# Editing a minibinder against a Streptomyces protein

A tryptophan on a helix, beside the edge of a β-sheet, marked the binding site on the target, a putative phosphothreonine lyase domain-containing protein from Streptomyces lydicus.

Target sequence: MPTKWFGKWLLFPPLSLLDSSWGTIRTAIEDGQLDYGAKVGTLGHTMEGTDPARRPICIYTRDWRDTAEVHRTLTVLRDLGFKESLSYKTDEDTRRGRYGKGASTYRAAAASKHLIIPRRTREILDYFHAGRGQARRAANARLTCTRSARQR

Starting 66-residue minibinder: MALYYFAYDKIIKKVKKLSDEELKKYPPFLVVEEGGWLWIWRKKEDETEEDIEELLKWIKENSKYP

The two are predicted to dock like this:
């Protein structure tokens, strides 16, 4: 249930393609090609500052720090035929109103399966990877030290 | 394990406990309409009713964002 690491790829289909786009995403979730969750803005949906002739589709991943998960999801979206330029935002980015190209945690150019990792994101990931490695080594050392005491 | 399936209902508190035979017909998804959004979510096999309620609360709190 840890929602704090959620992130999402964003699609903005025009209304004329909304039903087919959502149907494709829903089927991919039902089939397990997309293995988590998604949402779509309904026809009654309006959001200030958005094009009323489009609706957002959000495709969630569990943990934005897992670039392999994010990249696999992008690859599936491309295989499903979504060819537009894409932005990936975390829930934190969304809550803080960080919209626009420079605020995206990840991006993908039109038709590209390459995951663009901005410098800021790379720096944050390096921080987590360094901390994760340190925590893993410390935990392993503790398990080694306390193994005999706990098991005996 | 009881599996929950929601049909086209805005009220996320409506939960149907499925029989074993119904589970073969209905995929284990949470489908919700809330805040101008339609959500679909894969139910995890080990989720309890409390876990589902917590997720539904998160969905409601995050319906004001894209």
């Amino acid at each position: 249930m840890p929602t704090k690491w959620f992130g999402k790829w964003l699609l903005f289909p025009p209304l004329s393609l909304l039903d087919s786009s959502w149907g494709t995403i829903r089927t991919a979730i039902e089939d397990g090609q997309l293995d988590y969750g998604a949402k779509v803005g309904t026809l009654g949906h309006t959001m200030e500052g958005t094009d009323p002739a489009r609706r957002p589709i959000c495709i969630y991943t569990r943990d934005w720090r897992d670039t392999a998960e994010v990249h696999r999801t992008l690859t599936v979206l491309r295989d499903l035929g979504f060819k537009e330029s894409l932005s990936y935002k975390t829930d934190e980015d969304t809550r803080r109103g960080r919209y626009g190209k420079g605020a995206s945690t990840y991006r993908a150019a039109a038709a590209s399966k390459h995951l663009i990792i901005p410098r800021r994101t790379r720096e944050i990931l390096d921080y987590f990877h360094a901390g994760r490695g340190q925590a893993r080594r410390a935990a392993n050392a503790r398990l080694t030290c306390t193994r005999s005491a706990r098991q005996r | 394990m009881a599996l929950y399936y929601f049909a086209y209902d805005k009220i996320i508190k409506k939960v149907k406990k499925l029989s074993d035979e119904e589970l073969k017909k209905y995929p284990p998804f949470l489908v919700v309409e809330e805040g101008g959004w339609l959500w679909i979510w894969r139910k995890k096999e080990d989720e309890t009713e409390e876990d589902i309620e917590e997720l539904l609360k998160w969905i409601k709190e995050n319906s004001k964002y894209p």

All structures and binding outcomes here were computed, not measured. The binder's third strand paired with the target's backbone from Tyr36 to Thr42, close to that tryptophan, Trp22. Each variant was made from the best design so far, called the template.

## 1. Leu38Ile + Lys64Trp

The Leu38Ile + Lys64Trp variant was predicted to associate with the target about as readily as the template. In the third strand, isoleucine kept the backbone pairing with target Val40 but packed against Thr42 instead of Trp22. Binder position 64, in the second helix, had little contact either way. Neither edit was kept.

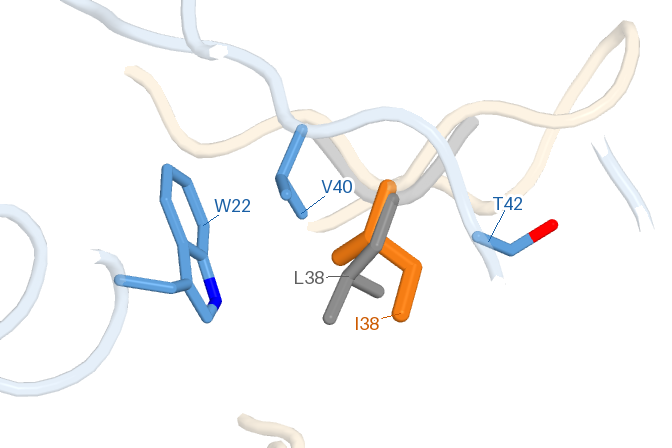
Leu38Ile, with the old side chain gray, the new one orange, and target Trp22, Val40 and Thr42 blue. In every panel, a dashed line is a polar contact in that particular model; only those that persist from model to model count as bonds in the text.

## 2. Ile40Val

When Ile40Val was made, predicted binding stayed about level, and the template stood. The shorter strand residue lost packing against target Arg26, Ile29 and Ala38. It still touched Trp22 and paired with the Ala38 backbone, which apparently sufficed.

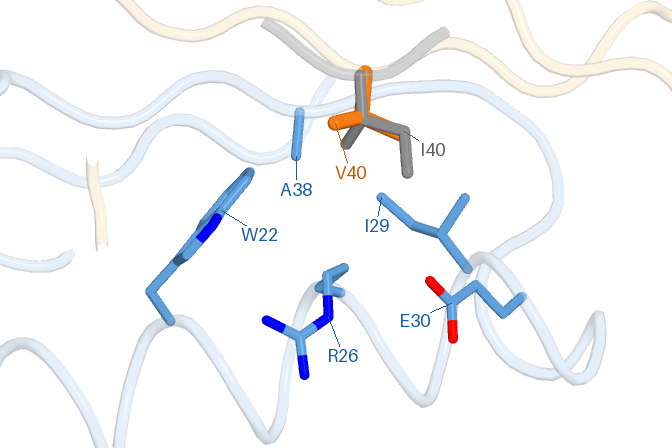
Ile40Val beside target Trp22, Arg26, Ile29 and Ala38.

## 3. Arg42Trp + Pro66Tyr

Built from the template, Arg42Trp + Pro66Tyr was the weaker predicted binder and was dropped. Strand position 42 lost its hydrogen bond to the target's Ile29 backbone and its packing against Asp35. The terminal tyrosine reached target Leu10, Phe12 and Pro56, but exchanged a backbone-mediated hydrogen bond with Lys8 for one with Thr94. Either edit could have been responsible.

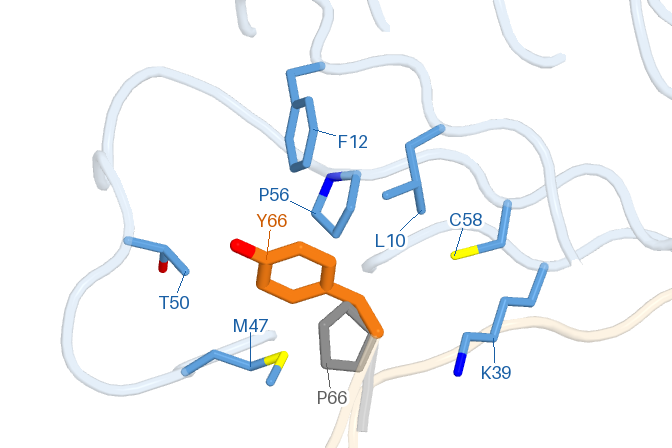
Pro66Tyr among target Leu10, Phe12, Met47, Thr50 and Pro56.

## 4. Asn62Glu

The sequence containing Asn62Glu was predicted to bind more tightly and became the template. Asparagine, in the second helix, had only grazed the target. Glutamate formed a salt bridge with target Lys8 and hydrogen bonds with Lys39 and Tyr60. Its reach and negative charge probably outweighed repulsion from nearby target Asp91.

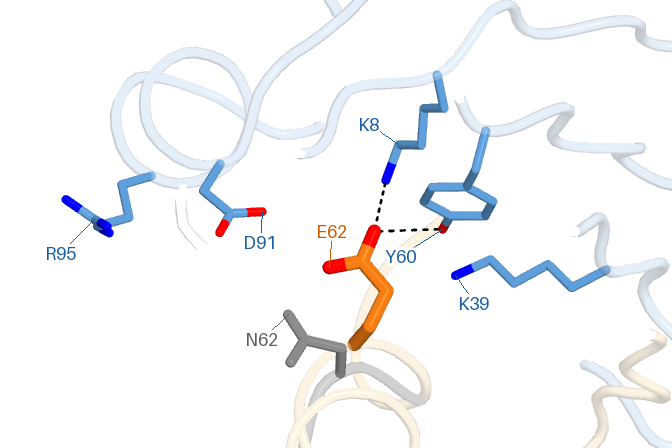
Asn62Glu with target Lys8, Lys39, Tyr60, Asp91 and Arg95.

## 5. Trp37Leu + Arg42Asn

The Trp37Leu + Arg42Asn variant was predicted to bind far worse and was discarded. Leucine retained target Lys39 and His45 but lost Val40, Gly41 and Pro56. Asparagine preserved strand pairing but lost arginine's hydrogen bonds to the target's Ile29 and Glu30 backbone. Both strand side chains may have been too short, although their effects were not separated.

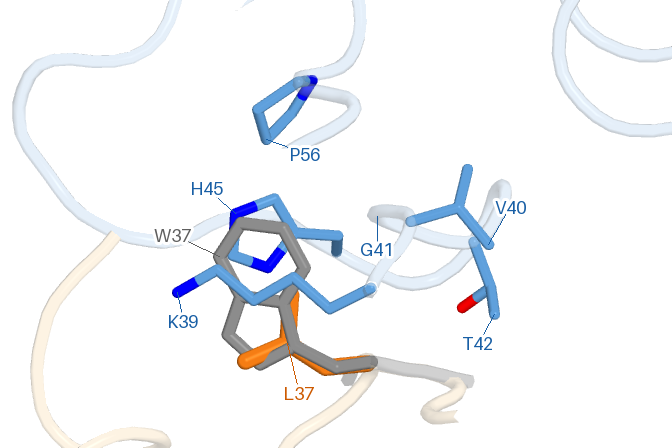
Trp37Leu against target Lys39, Val40, Gly41, His45 and Pro56.

## 6. Trp41Ile

The Trp41Ile variant was modelled as associating more readily than the template, and replaced it. This strand position traded packing against target Phe6, Gly37 and Tyr60 for Tyr36. Binder Trp37 gained contact with target Cys58, and binder Leu38 with target Trp22. The smaller, β-branched residue may have let the strand settle more comfortably.

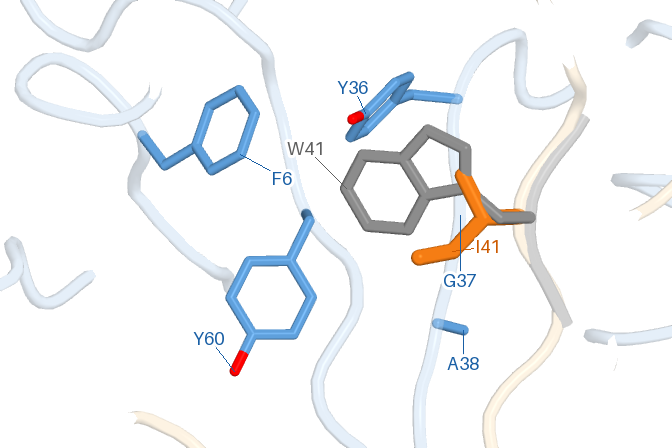
Trp41Ile near target Phe6, Tyr36, Gly37 and Tyr60.

## 7. Ser63Gly

Making Ser63Gly left computed binding about where it was. Either residue at this helix position merely brushed target Lys39, and contact shifts elsewhere brought no net benefit. Serine stayed.

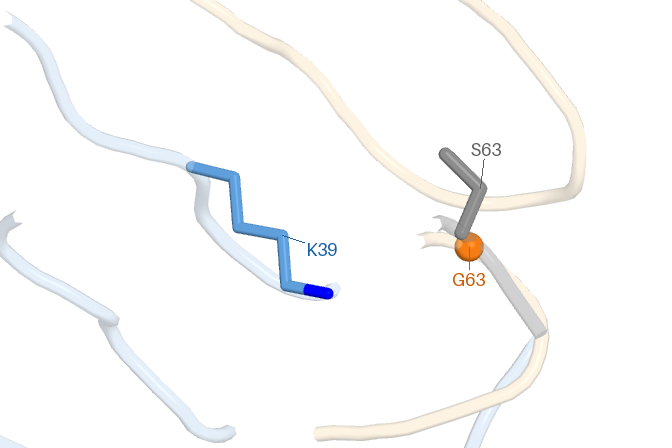
Ser63Gly beside target Lys39.

## 8. Pro27Phe

Derived from the same template, Pro27Phe was predicted to be neither stronger nor weaker, and was not kept. Neither side chain at this loop position made lasting contact with the target.

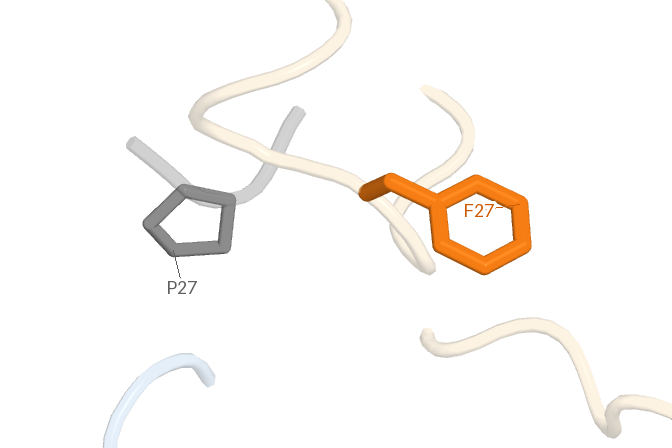
Pro27Phe, with the old binder laid onto the new pose and no target residue close enough to draw.

## 9. Leu30Pro + Val31Leu + Leu38Phe

The sequence containing Leu30Pro + Val31Leu + Leu38Phe bound more tightly in the prediction and became the template. Previously unengaged, loop position 30 now packed against target Leu18, Asp19, Trp22 and Val40 and paired with the Leu43 backbone. Binder Leu31 reached target Leu15 and Asp19, while binder Phe38 exchanged target Trp22 for Thr42.

Binder Phe29 left target Ile29 and Glu30, suggesting that the loop had moved to cover a largely nonpolar patch. No single edit could be credited.

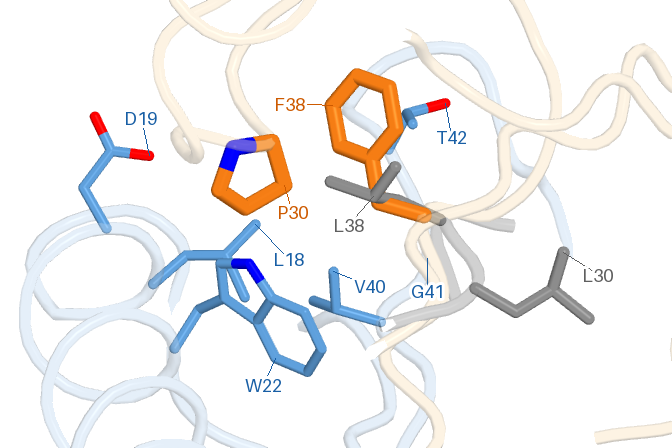
Leu38Phe and Leu30Pro with target Leu18, Asp19, Trp22, Val40 and Thr42.

## 10. Tyr5Phe + Phe29Lys

The Tyr5Phe + Phe29Lys variant was predicted to bind better, and both edits were carried forward. In the first strand, position 5 still lay against target Arg26 but lost its hydrogen bond to Glu30. Loop position 29 touched target Asp19 before and after. Lysine might suit that acidic neighbor, but no salt bridge appeared, and the contacts did not explain the gain.

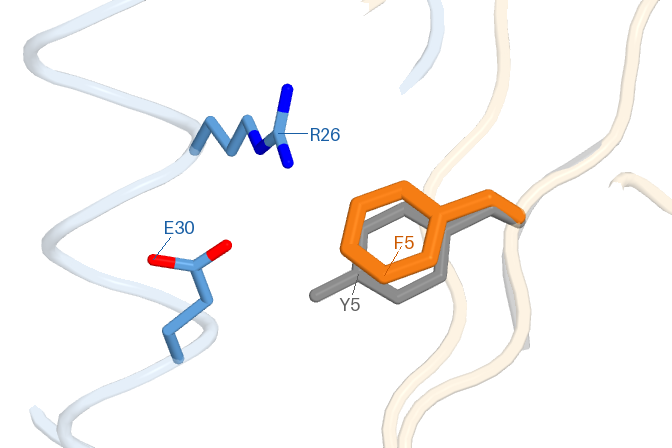
Tyr5Phe beside target Arg26 and Glu30.

## 11. Gly36Arg

The Gly36Arg variant was expected to associate less readily than the template and was set aside. This strand position kept its hydrogen bonds to target Thr42, but binder Glu33 replaced Val32 in pairing with target Leu43, and binder Lys10 lost its bond to target Thr46. Replacing the small, flexible glycine may have disturbed the adjoining loop.

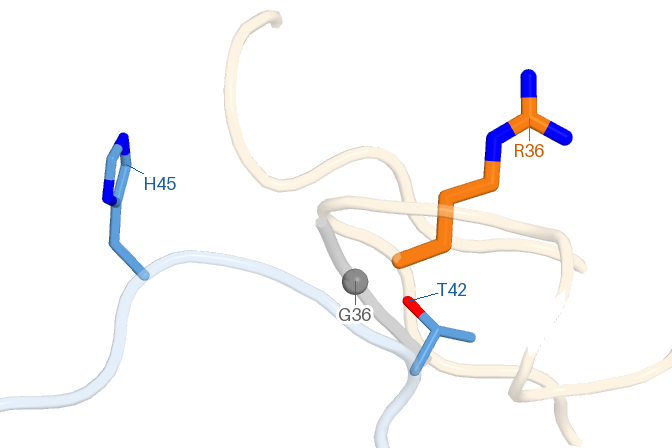
Gly36Arg near target Thr42 and His45.

## 12. Gly36Arg + Lys43Phe + Tyr65His

With Gly36Arg + Lys43Phe + Tyr65His, predicted binding fell sharply, so the template stood. Arginine again preserved the bonds to target Thr42, strand position 43 lost a glancing contact with target Tyr36, and tail position 65 lost packing against target Arg95. Binder Pro30 also stopped pairing with target Leu43. Gly36Arg alone had cost less, suggesting that one or both companions contributed.

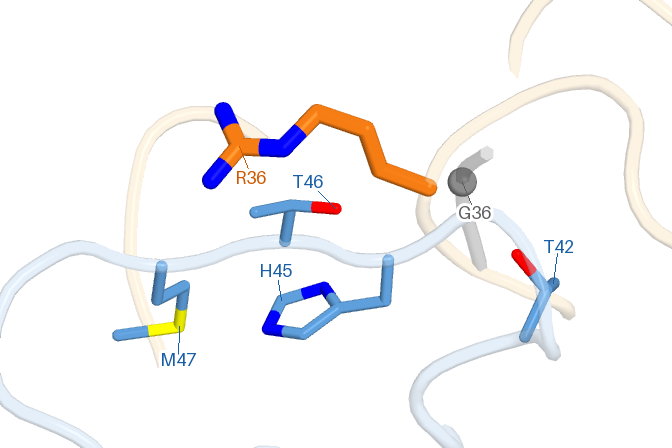
Gly36Arg with target Thr42, His45, Thr46 and Met47.

## 13. Ile40Asp

Built from the template, Ile40Asp was the weaker binder by prediction and was rejected. Aspartate maintained pairing with target Ala38 but placed a charge against Trp22 and Ile29, close to the like-charged Glu30. Since valine had been tolerated earlier, charge burial and repulsion seemed likelier causes than size.

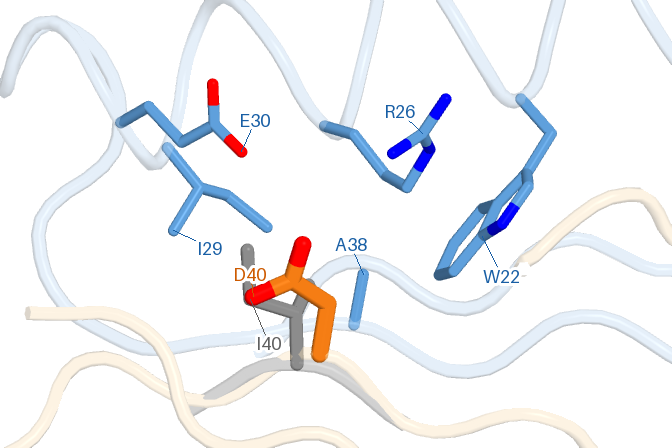
Ile40Asp among target Trp22, Arg26, Ile29 and Glu30.

## 14. Gly36Arg + Ile40Val

The sequence containing Gly36Arg + Ile40Val was computed to bind more loosely and was not adopted. Both positions retained their contacts, but binder Val32 lost its pairing with target Leu43 and Gly44. The resemblance to Gly36Arg alone pointed to arginine as the probable cause.

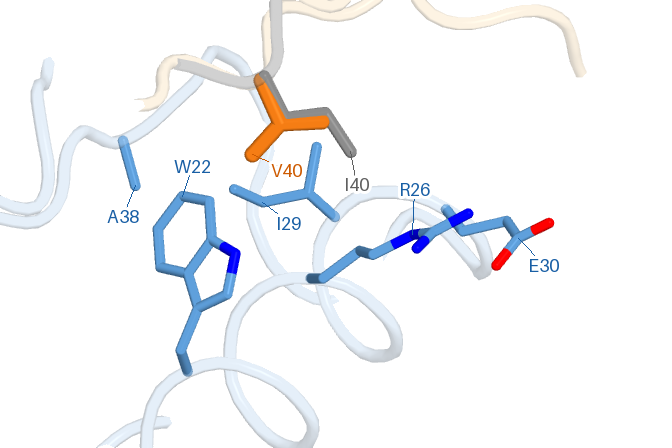
Ile40Val with target Trp22, Arg26, Ile29 and Ala38.

## 15. Lys13Gly + Tyr65His

The Lys13Gly + Tyr65His variant was predicted to bind about as well, leaving the template unchanged. Position 13, in the second strand, had no stable target contact in either form. Histidine lost target Arg95 but kept the Thr94 packing and the backbone-mediated bond to Lys39, apparently enough in this setting.

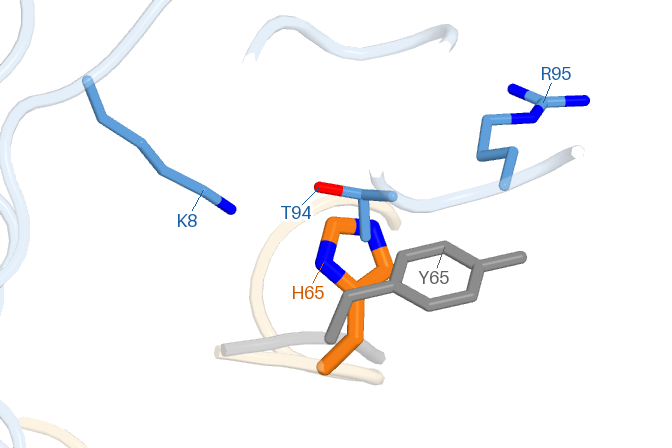
Tyr65His near target Lys8, Thr94 and Arg95.

## 16. Pro27Phe + Tyr65His

The Pro27Phe + Tyr65His variant was predicted to associate far less readily than the template and was discarded. Histidine again lost target Arg95. Proline had only skimmed target Arg26, whereas phenylalanine pressed against both Arg26 and Trp22, and binder Phe5 lost its own contact with that arginine.

Both edits had appeared in neutral variants, but Pro27Phe had been tested before its loop was remodelled. The ring may now have competed for occupied space, although a joint effect with histidine remained possible.

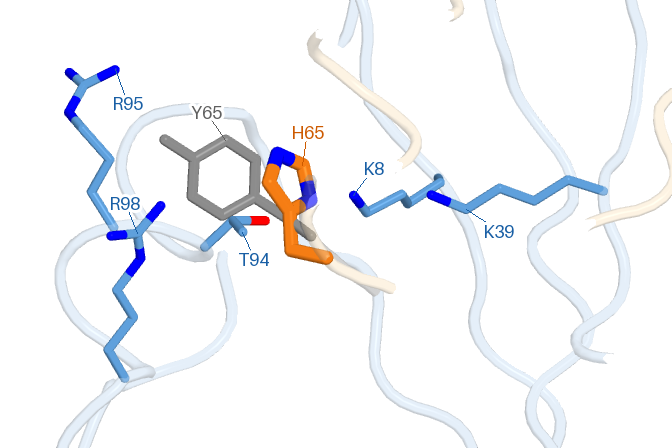
Tyr65His with target Lys8, Lys39, Thr94, Arg95 and Arg98.

## The resulting design

Variant 10 was the best overall, with far better predicted binding than the start. It carried Tyr5Phe + Phe29Lys + Leu30Pro + Val31Leu + Leu38Phe + Trp41Ile + Asn62Glu.

Final sequence: MALYFFAYDKIIKKVKKLSDEELKKYPPKPLVEEGGWFWIIRKKEDETEEDIEELLKWIKEESKYP

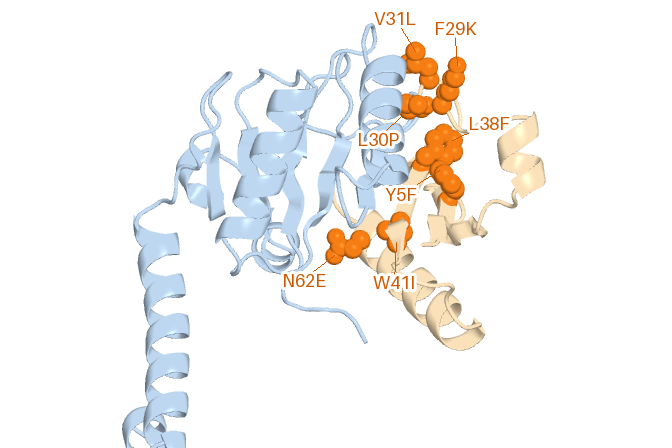
The whole final complex, with the target pale blue, the binder pale orange and side chains that differ from the start as orange spheres.

## What the target wanted

The predictions favored a binder strand, positions 36 to 42, paired along the target's sheet edge. Its preferred residues were glycine at 36, a nonpolar side chain at 40 against target Trp22, and isoleucine over tryptophan at 41. Broad Trp37 and long, hydrogen-bonding Arg42 also appeared valuable, although they were changed only in combinations.

Beyond the strand, the predictions favored glutamate at binder position 62, near target Tyr60 and basic side chains. Binder Pro30, Leu31 and Phe38 helped as a nonpolar group, and Phe5 and Lys29 as a pair. The changes to avoid were arginine at 36, negative charge at 40, shortening 37 and 42 together, Arg42Trp + Pro66Tyr, and Pro27Phe + Tyr65His once the loop had been remodelled.